Scientist: What is the target, and where does the binder sit on it?

Colleague: It is a rhodanese-like domain-containing protein from Bacteroidota, possibly just one domain of it. The binder, a nanobody, sits across two helices and their neighbouring loops.

Scientist: Here are the sequences, each numbered sequentially rather than by an antibody scheme.

Target: MITEESLRQFGVLIHEVRNVSSDEALALLSDGAVILDVRPLFESEYRRFDVKDVIYAPAEGYEYWVKNLPFDRCLIVADASGLKSRTIASRLLADGFRMVVNLSGGLVDWERRGAPVIVDKSKQLMGSCLCQLKPFYYKKRRE

Starting nanobody: QVQLQESGGGLVQAGGSLRLSCAASGNSDAFKVAGWYRQAPGKEREFVAAILRRDITHYADSVKGRFTISRDNAKNTVYLQMNSLKPEDTAVYYCASLLYDYWGQGTQVTVSS

Modelled complex:
């Protein structure tokens, strides 16, 4: 099992937050760690970490979900790029969590390095170009 | 140097209640991050409850809703209120000052069926 001592063998400490690579995160996950995905739910519905143990905890809800985290497991805090997740990791450590690391580079780097990802293309956001979805064309075709 | 002294263990029937206490001496900040752990014979020590800064509390799934951790900073003491006790709660219970990695000697809790 992961301990505070064994965790020090992983990653690099940056501003008192330990940052781990995707390979290190996969090793930690095999030993009982859990990913804490702090992205907005619309992002995680579209593209997710393809691992067994993920907690979806959007960053803005911190005060609601912090009470329900597994205190005795290593938390790998992750977002899209590793930046906001590092802030959340720092906040967890300041609150007294003991086994917290940040996923360096987030989901973007995770996927770039070939780590497993689930994509649900039916949840893809169309953004501002949605107005140019050609509503008349699609509406005429549907009905 | 921090010394931790547990009390309140004992024998209780299933469905009953016990309140454990753990007093710290030598460091008034001992319980800013505090926890209770337990160890049954032949098993590994397991997490029970923790109280963090800002009174954020955490519980193992097996005790959630039945056990309550609290602390009294003026008395430098942390408590574990254990309700609706089950035979599987039988263990030695340890308090911990998690900021400084100090542990108590343990107190036996035995829950008879």
């Amino acid at each position: 099992m992961i301990t505070e001592e064994s965790l020090r063998q992983f990653g690099v400490l940056i501003h008192e937050v330990r940052n781990v690579s995707s390979d290190e995160a996969l090793a930690l996950l095999s030993d009982g760690a859990v990913i804490l995905d702090v992205r907005p739910l619309f992002e995680s519905e579209y593209r997710r970490f393809d691992v067994k143990d993920v907690i979806y905890a959007p960053a803005e809800g911190y005060e609601y979900w912090v009470k329900n985290l597994p205190f005795d497991r290593c938390l790998i805090v992750a977002d899209a790029s590793g930046l906001k997740s590092r802030t959340i990791a720092s906040r967890l450590l300041a609150d007294g969590f003991r086994m917290v690391v940040n996923l360096s580079g987030g989901l973007v780097d995770w996927e770039r390095r070939g780590a497993p990802v689930i994509v649900d293309k039916s949840k893809q956001l169309m953004g501002s170009c949605l107005c140019q979805l050609k509503p008349f064309y699609y509406k005429k075709r549907r009905e | 140097q921090v010394q931790l002294q547990e009390s309140g263990g004992g024998l209780v029937q299933a469905g009953g209640s016990l309140r454990l206490s753990c007093a710290a001496s030598g460091n008034s900040d001992a319980f800013k991050v505090a926890g209770w752990y337990r160890q049954a014979p032949g098993k590994e020590r397991e997490f029970v409850a923790a109280i963090l800064r800002r009174d954020i509390t955490h519980y193992a799934d097996s005790v959630k809703g039945r056990f309550t951790i609290s602390r009294d900073n003026a008395k430098n003491t942390v408590y574990l209120q254990m309700n609706s006790l089950k035979p599987e709660d039988t263990a030695v219970y340890y308090c911990a000052s998690l900021l400084y990695d100090y542990w108590g000697q343990g107190t036996q809790v035995t829950v008879s069926s």

What does the site look like?

Colleague: The target presents E63, V66 and K67 on one helix, A94 and D95 on another, and L69, F71, D72, G96, F97 and R98 in loops. The nanobody meets them mostly through CDR2, with help from CDR1, CDR3 and framework residue F47. All structures and outcomes here are computed, so they are predictions of binding rather than measurements. Each variant is compared with its parent, the best design so far.

Scientist: Take R53→L in CDR2. The binder's arginine lies against target D95, shares a backbone-to-backbone hydrogen bond with it, and also bonds to the backbone of A94. What happens?

Colleague: The variant is predicted to bind more weakly, so the parent stays. It has no reliable pose in which to read contacts. A shorter, branched side chain may fit this helix end poorly.

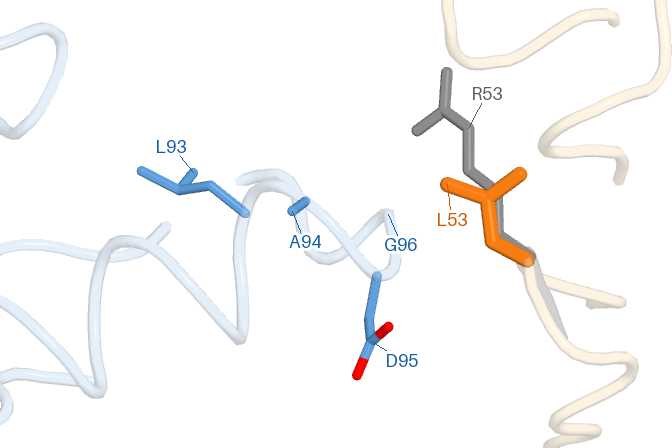
Binder substitution R53→L beside target L93, A94, D95 and G96, with the old side chain gray, the new one orange and target residues blue. Only one of the repeated predictions is pictured each time, with dashes for its possible hydrogen bonds; the text counts only contacts that most of the models share.

Scientist: What about L52→I, also in CDR2? The leucine touches target F71, D95, G96 and F97.

Colleague: Predicted binding is improved, and I52 is carried forward. It touches the same residues, while binder I56 loses contact with D95 and binder H58 with K67. That doesn't explain the gain, though isoleucine branches closer to the backbone and may fit this largely nonpolar patch more closely.

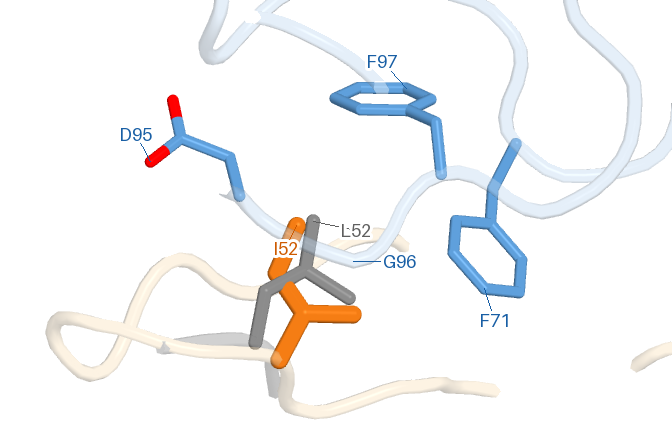
Binder substitution L52→I with target F71, D95, G96 and F97.

Scientist: Now R53→M with H58→Y. R53 has its contacts with target A94 and D95. H58, in CDR2, hydrogen-bonds to the backbone of target V66 and rests against F71 and F97.

Colleague: The modelled interface improves, and both enter the parent. M53 gives up the A94 bond but keeps the packing and backbone bond with D95. Y58 retains the histidine's contacts and reaches K67. A larger ring may cover the site better, but this variant can't divide the credit.

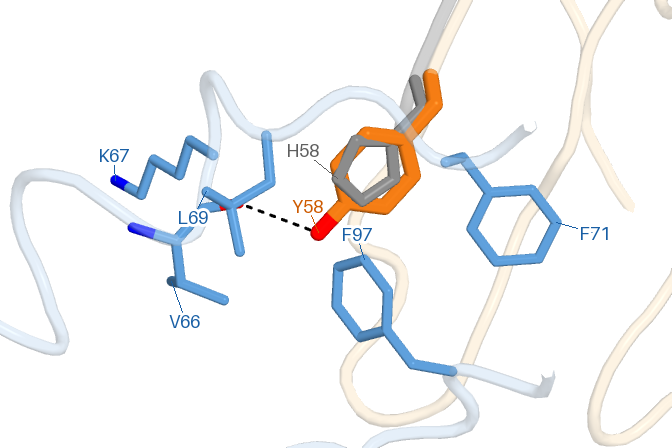
Binder substitution H58→Y with target V66, K67, L69, F71 and F97.

Scientist: And Y58→F? That removes the hydroxyl from a residue that bonds to target V66 and touches K67, F71 and F97.

Colleague: It is predicted to bind more tightly, so F58 is kept. The hydrogen bond disappears, while the ring holds its other contacts and adds L69. Burying a polar group means stripping water from it, and here the bond may not repay that cost.

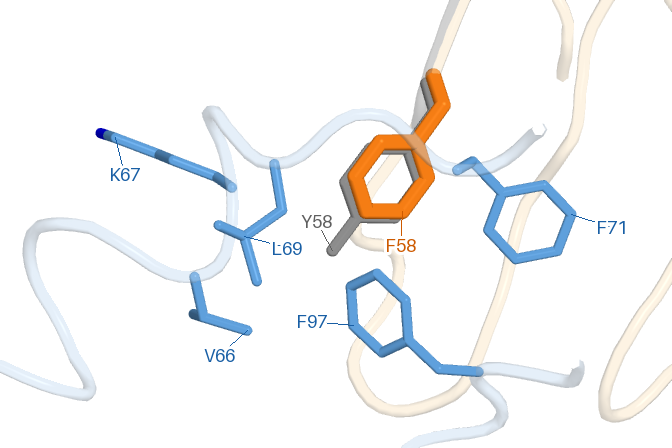
Binder substitution Y58→F with target V66, K67, L69, F71 and F97.

Scientist: Suppose we combine M53→H and R54→A. M53 sits against target D95, and R54, its neighbour in CDR2, forms salt bridges with target E63 and D95.

Colleague: Predicted binding is sharply reduced, with no dependable pose, and the parent stands. Alanine cannot make salt bridges, which is a plausible cause, but the histidine may contribute too.

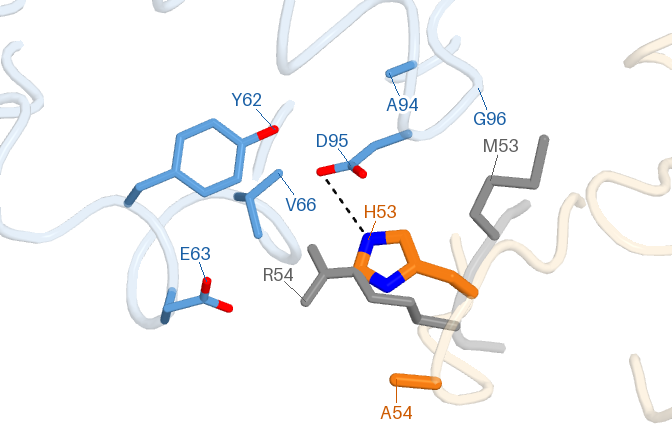
Binder substitutions M53→H and R54→A near target E63, A94 and D95.

Scientist: How about R54→K with L99→I? R54 pairs with target E63 and D95, while L99, in CDR3, only grazes target R98.

Colleague: That pair is predicted to be harmful and is dropped. I99 still just brushes R98. K54 loses the salt bridges and ends up near target R91, another positive charge. Arginine's longer reach and broad guanidinium group may span the acids in a way lysine cannot, although the substitutions aren't tested apart.

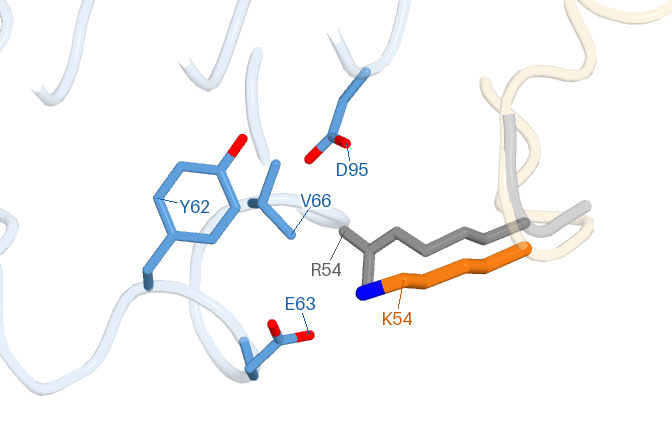
Binder substitution R54→K with target Y62, E63, V66 and D95.

Scientist: Consider V33→N with M53→V. V33, in CDR1, rests on target G96, and M53 has its packing and backbone bond with D95.

Colleague: The modelled interface deteriorates greatly, so neither is kept. N33 still touches G96, and V53 touches D95 but without the backbone bond. Binder I52 loses G96 and F97, and F58 loses L69. Binder L98 gains contact with target R98, and binder D101 forms a salt bridge to it, evidently without compensating. Either a polar group at 33 or a short, branched residue at 53 could be unsettling CDR2.

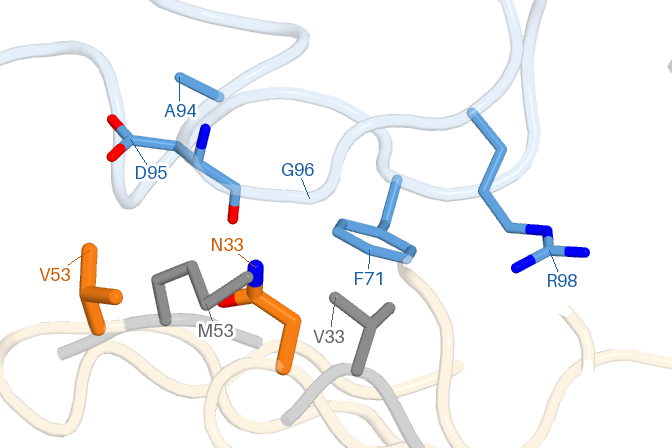
Binder substitutions V33→N and M53→V near target F71, D95, G96 and R98.

Scientist: What do I52→R and T57→E do together? I52 contacts target F71, D95, G96 and F97, whereas T57, in CDR2, hardly reaches K67.

Colleague: The variant is predicted to bind much worse and is set aside. No trustworthy pose emerges. I suspect a long, charged side chain is ill suited to the aromatic patch around 52, but the glutamate's part is unknown.

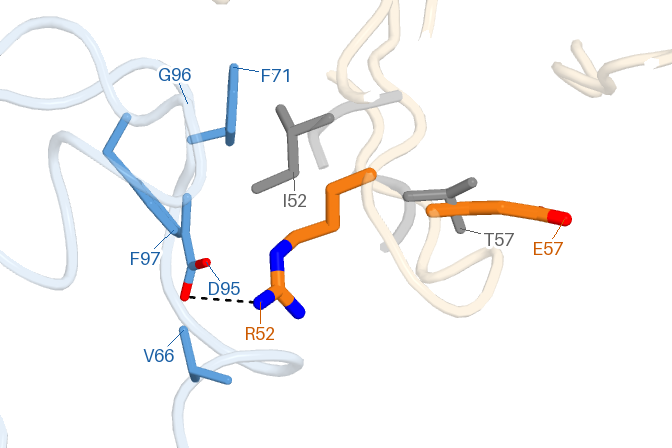
Binder substitutions I52→R and T57→E near target V66, F71, D95 and F97.

Scientist: Then I52→L, restoring the original residue where isoleucine meets target F71, D95, G96 and F97?

Colleague: It is predicted to bind far more weakly, and I52 stays. Leucine touches all the same partners, so the contacts offer no explanation. Since the two are isomers, shape or backbone preference is the likely difference.

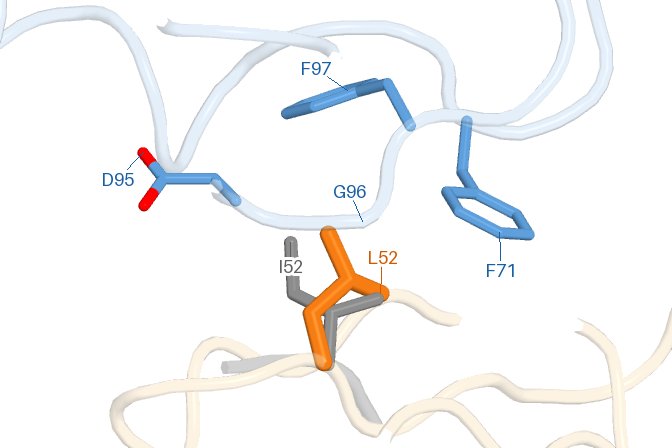
Binder substitution I52→L with target F71, D95, G96 and F97.

Scientist: And M53→R by itself? The methionine lies against target D95 and bonds to its backbone.

Colleague: Predicted binding is reduced, so the parent keeps methionine. Arginine holds the D95 contacts and regains the bond to A94, and binder L98 gains a backbone hydrogen bond to target R98. The contacts don't account for the loss. Perhaps partly burying the charge costs more than those bonds return.

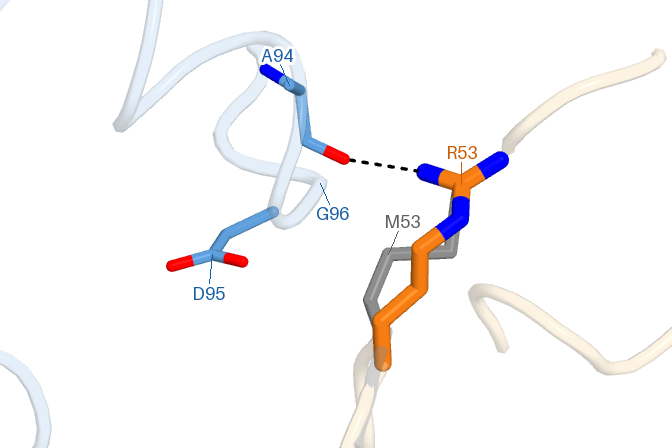
Binder substitution M53→R with target A94, D95 and G96.

Scientist: What of A50→L with I52→Y? A50, in CDR2, touches target F71, and I52 touches F71, D95, G96 and F97.

Colleague: They are predicted to be very harmful together, and the parent is retained. The variant finds no convincing pose. Both substitutions add bulk beside F71, so crowding is a reasonable guess, though either could be responsible.

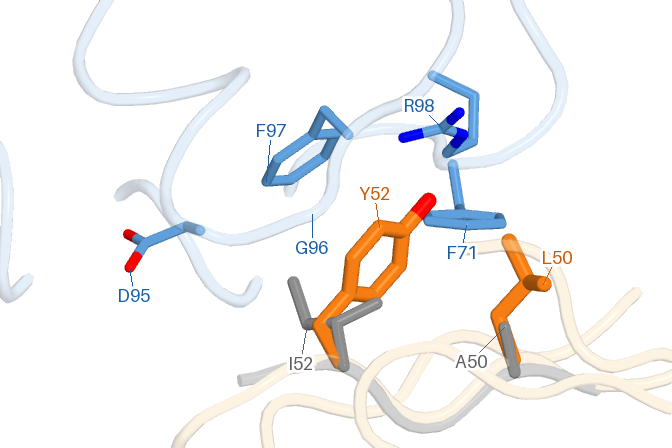
Binder substitutions A50→L and I52→Y, laid onto the parent's pose, near target F71, D95, G96 and F97.

Scientist: Now M53→R with L99→W. M53 contacts target D95, and L99 makes only glancing contact with target R98.

Colleague: This variant is predicted to bind better and becomes the parent. R53 again bonds to A94 and keeps the D95 contacts, while W99 settles against A94 and G96. Arginine alone is predicted to weaken the same parent, so the gain points to tryptophan. Its broad ring probably covers surface that leucine can't reach, and glycine, having no side chain, lets a ring come close.

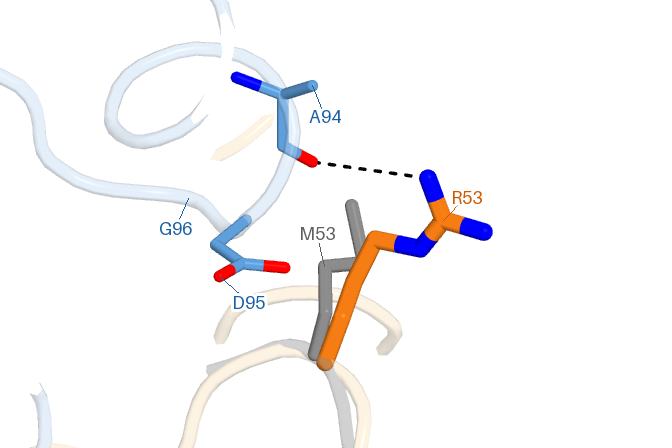
Binder substitution M53→R with target A94, D95 and G96.

Scientist: How does I52→L fare in this parent? The isoleucine still lies against target F71, D95, G96 and F97.

Colleague: Predicted binding falls steeply, so I52 remains. Leucine's partners are again identical, leaving the cause unresolved, but the preference for isoleucine holds with different residues at 53 and 99.

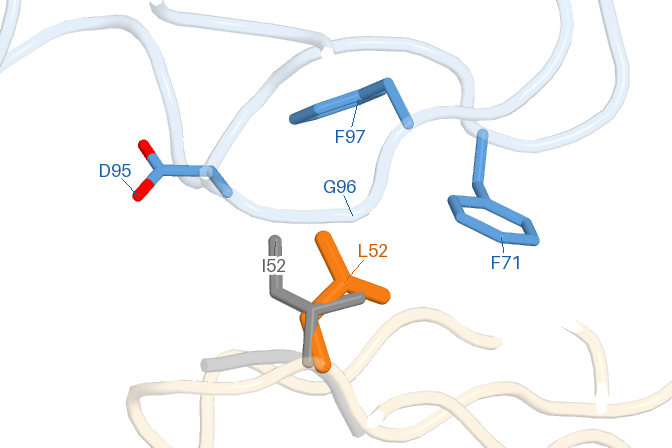
Binder substitution I52→L with target F71, D95, G96 and F97.

Scientist: And F58→Y? Here the phenylalanine touches target K67, F71 and F97.

Colleague: The modelled interface deteriorates, and F58 stays. Tyrosine keeps those contacts, restores the V66 hydrogen bond and adds L69. So touching L69 is unlikely to explain phenylalanine's earlier advantage. A cost for burying the hydroxyl fits both comparisons.

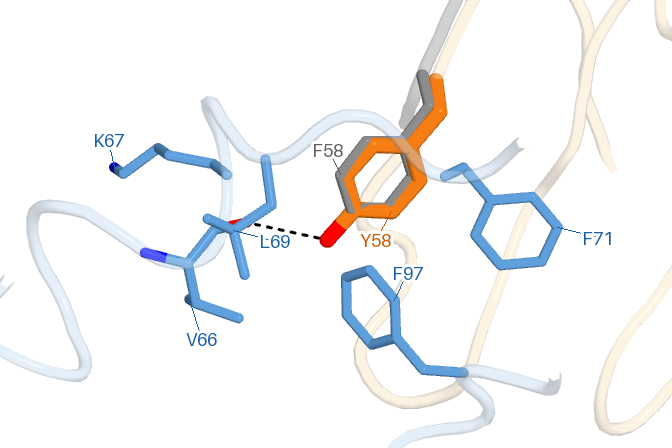
Binder substitution F58→Y with target V66, K67, L69, F71 and F97.

Scientist: What about V33→A with A50→P? V33 rests on target G96, and A50 on target F71.

Colleague: The variant is predicted to bind far worse, has no reliable pose and is discarded. Alanine may leave a gap over G96, and proline, lacking a backbone NH, may disturb the strand leading into CDR2. Their effects can't be separated.

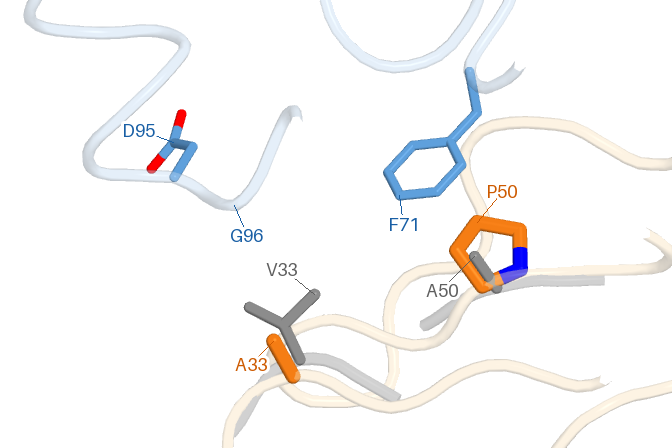
Binder substitutions V33→A and A50→P, laid onto the parent's pose, near target F71, D95 and G96.

Scientist: Which design comes out best overall?

Colleague: The one carrying L52→I, H58→F and L99→W, with position 53 back at arginine. It is predicted to bind far more tightly than the start, and its modelled interface is a confident one.

Final nanobody: QVQLQESGGGLVQAGGSLRLSCAASGNSDAFKVAGWYRQAPGKEREFVAAIIRRDITFYADSVKGRFTISRDNAKNTVYLQMNSLKPEDTAVYYCASLWYDYWGQGTQVTVSS

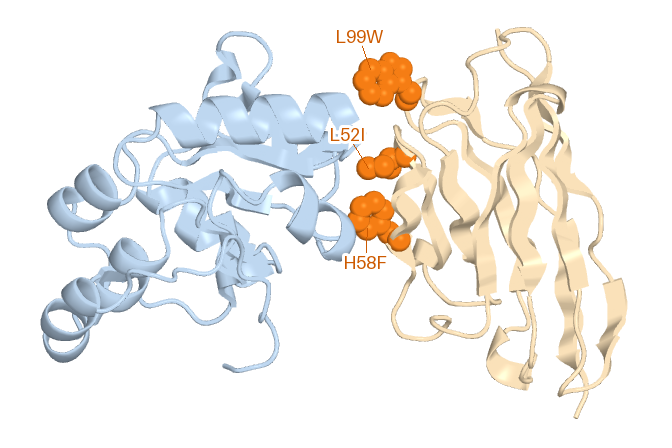
The whole final complex, with the target pale blue, the binder pale orange and side chains that differ from the start as orange spheres.

Scientist: So what does this target want from a binder?

Colleague: The predictions favor closely fitting nonpolar cover around target F71, G96 and F97. Binder F47, A50 and L98 surround F71, and V33 sits on G96. Position 52 prefers isoleucine to leucine, 58 prefers phenylalanine to tyrosine, and tryptophan at 99 extends the cover to A94 and G96.

At the acidic edge, they favor keeping R54 to bridge target E63 and D95. Position 53 appears to suit a long, unbranched side chain that preserves the backbone bond to D95. Methionine does better than arginine there alongside L99, but is untested with W99.

Avoid leucine at 52 or 53, and don't assume an extra hydrogen bond helps. Be wary of replacing R54 or V33, putting charge or an aromatic ring at 52, or using leucine or proline at 50, though those predicted losses all come from paired substitutions.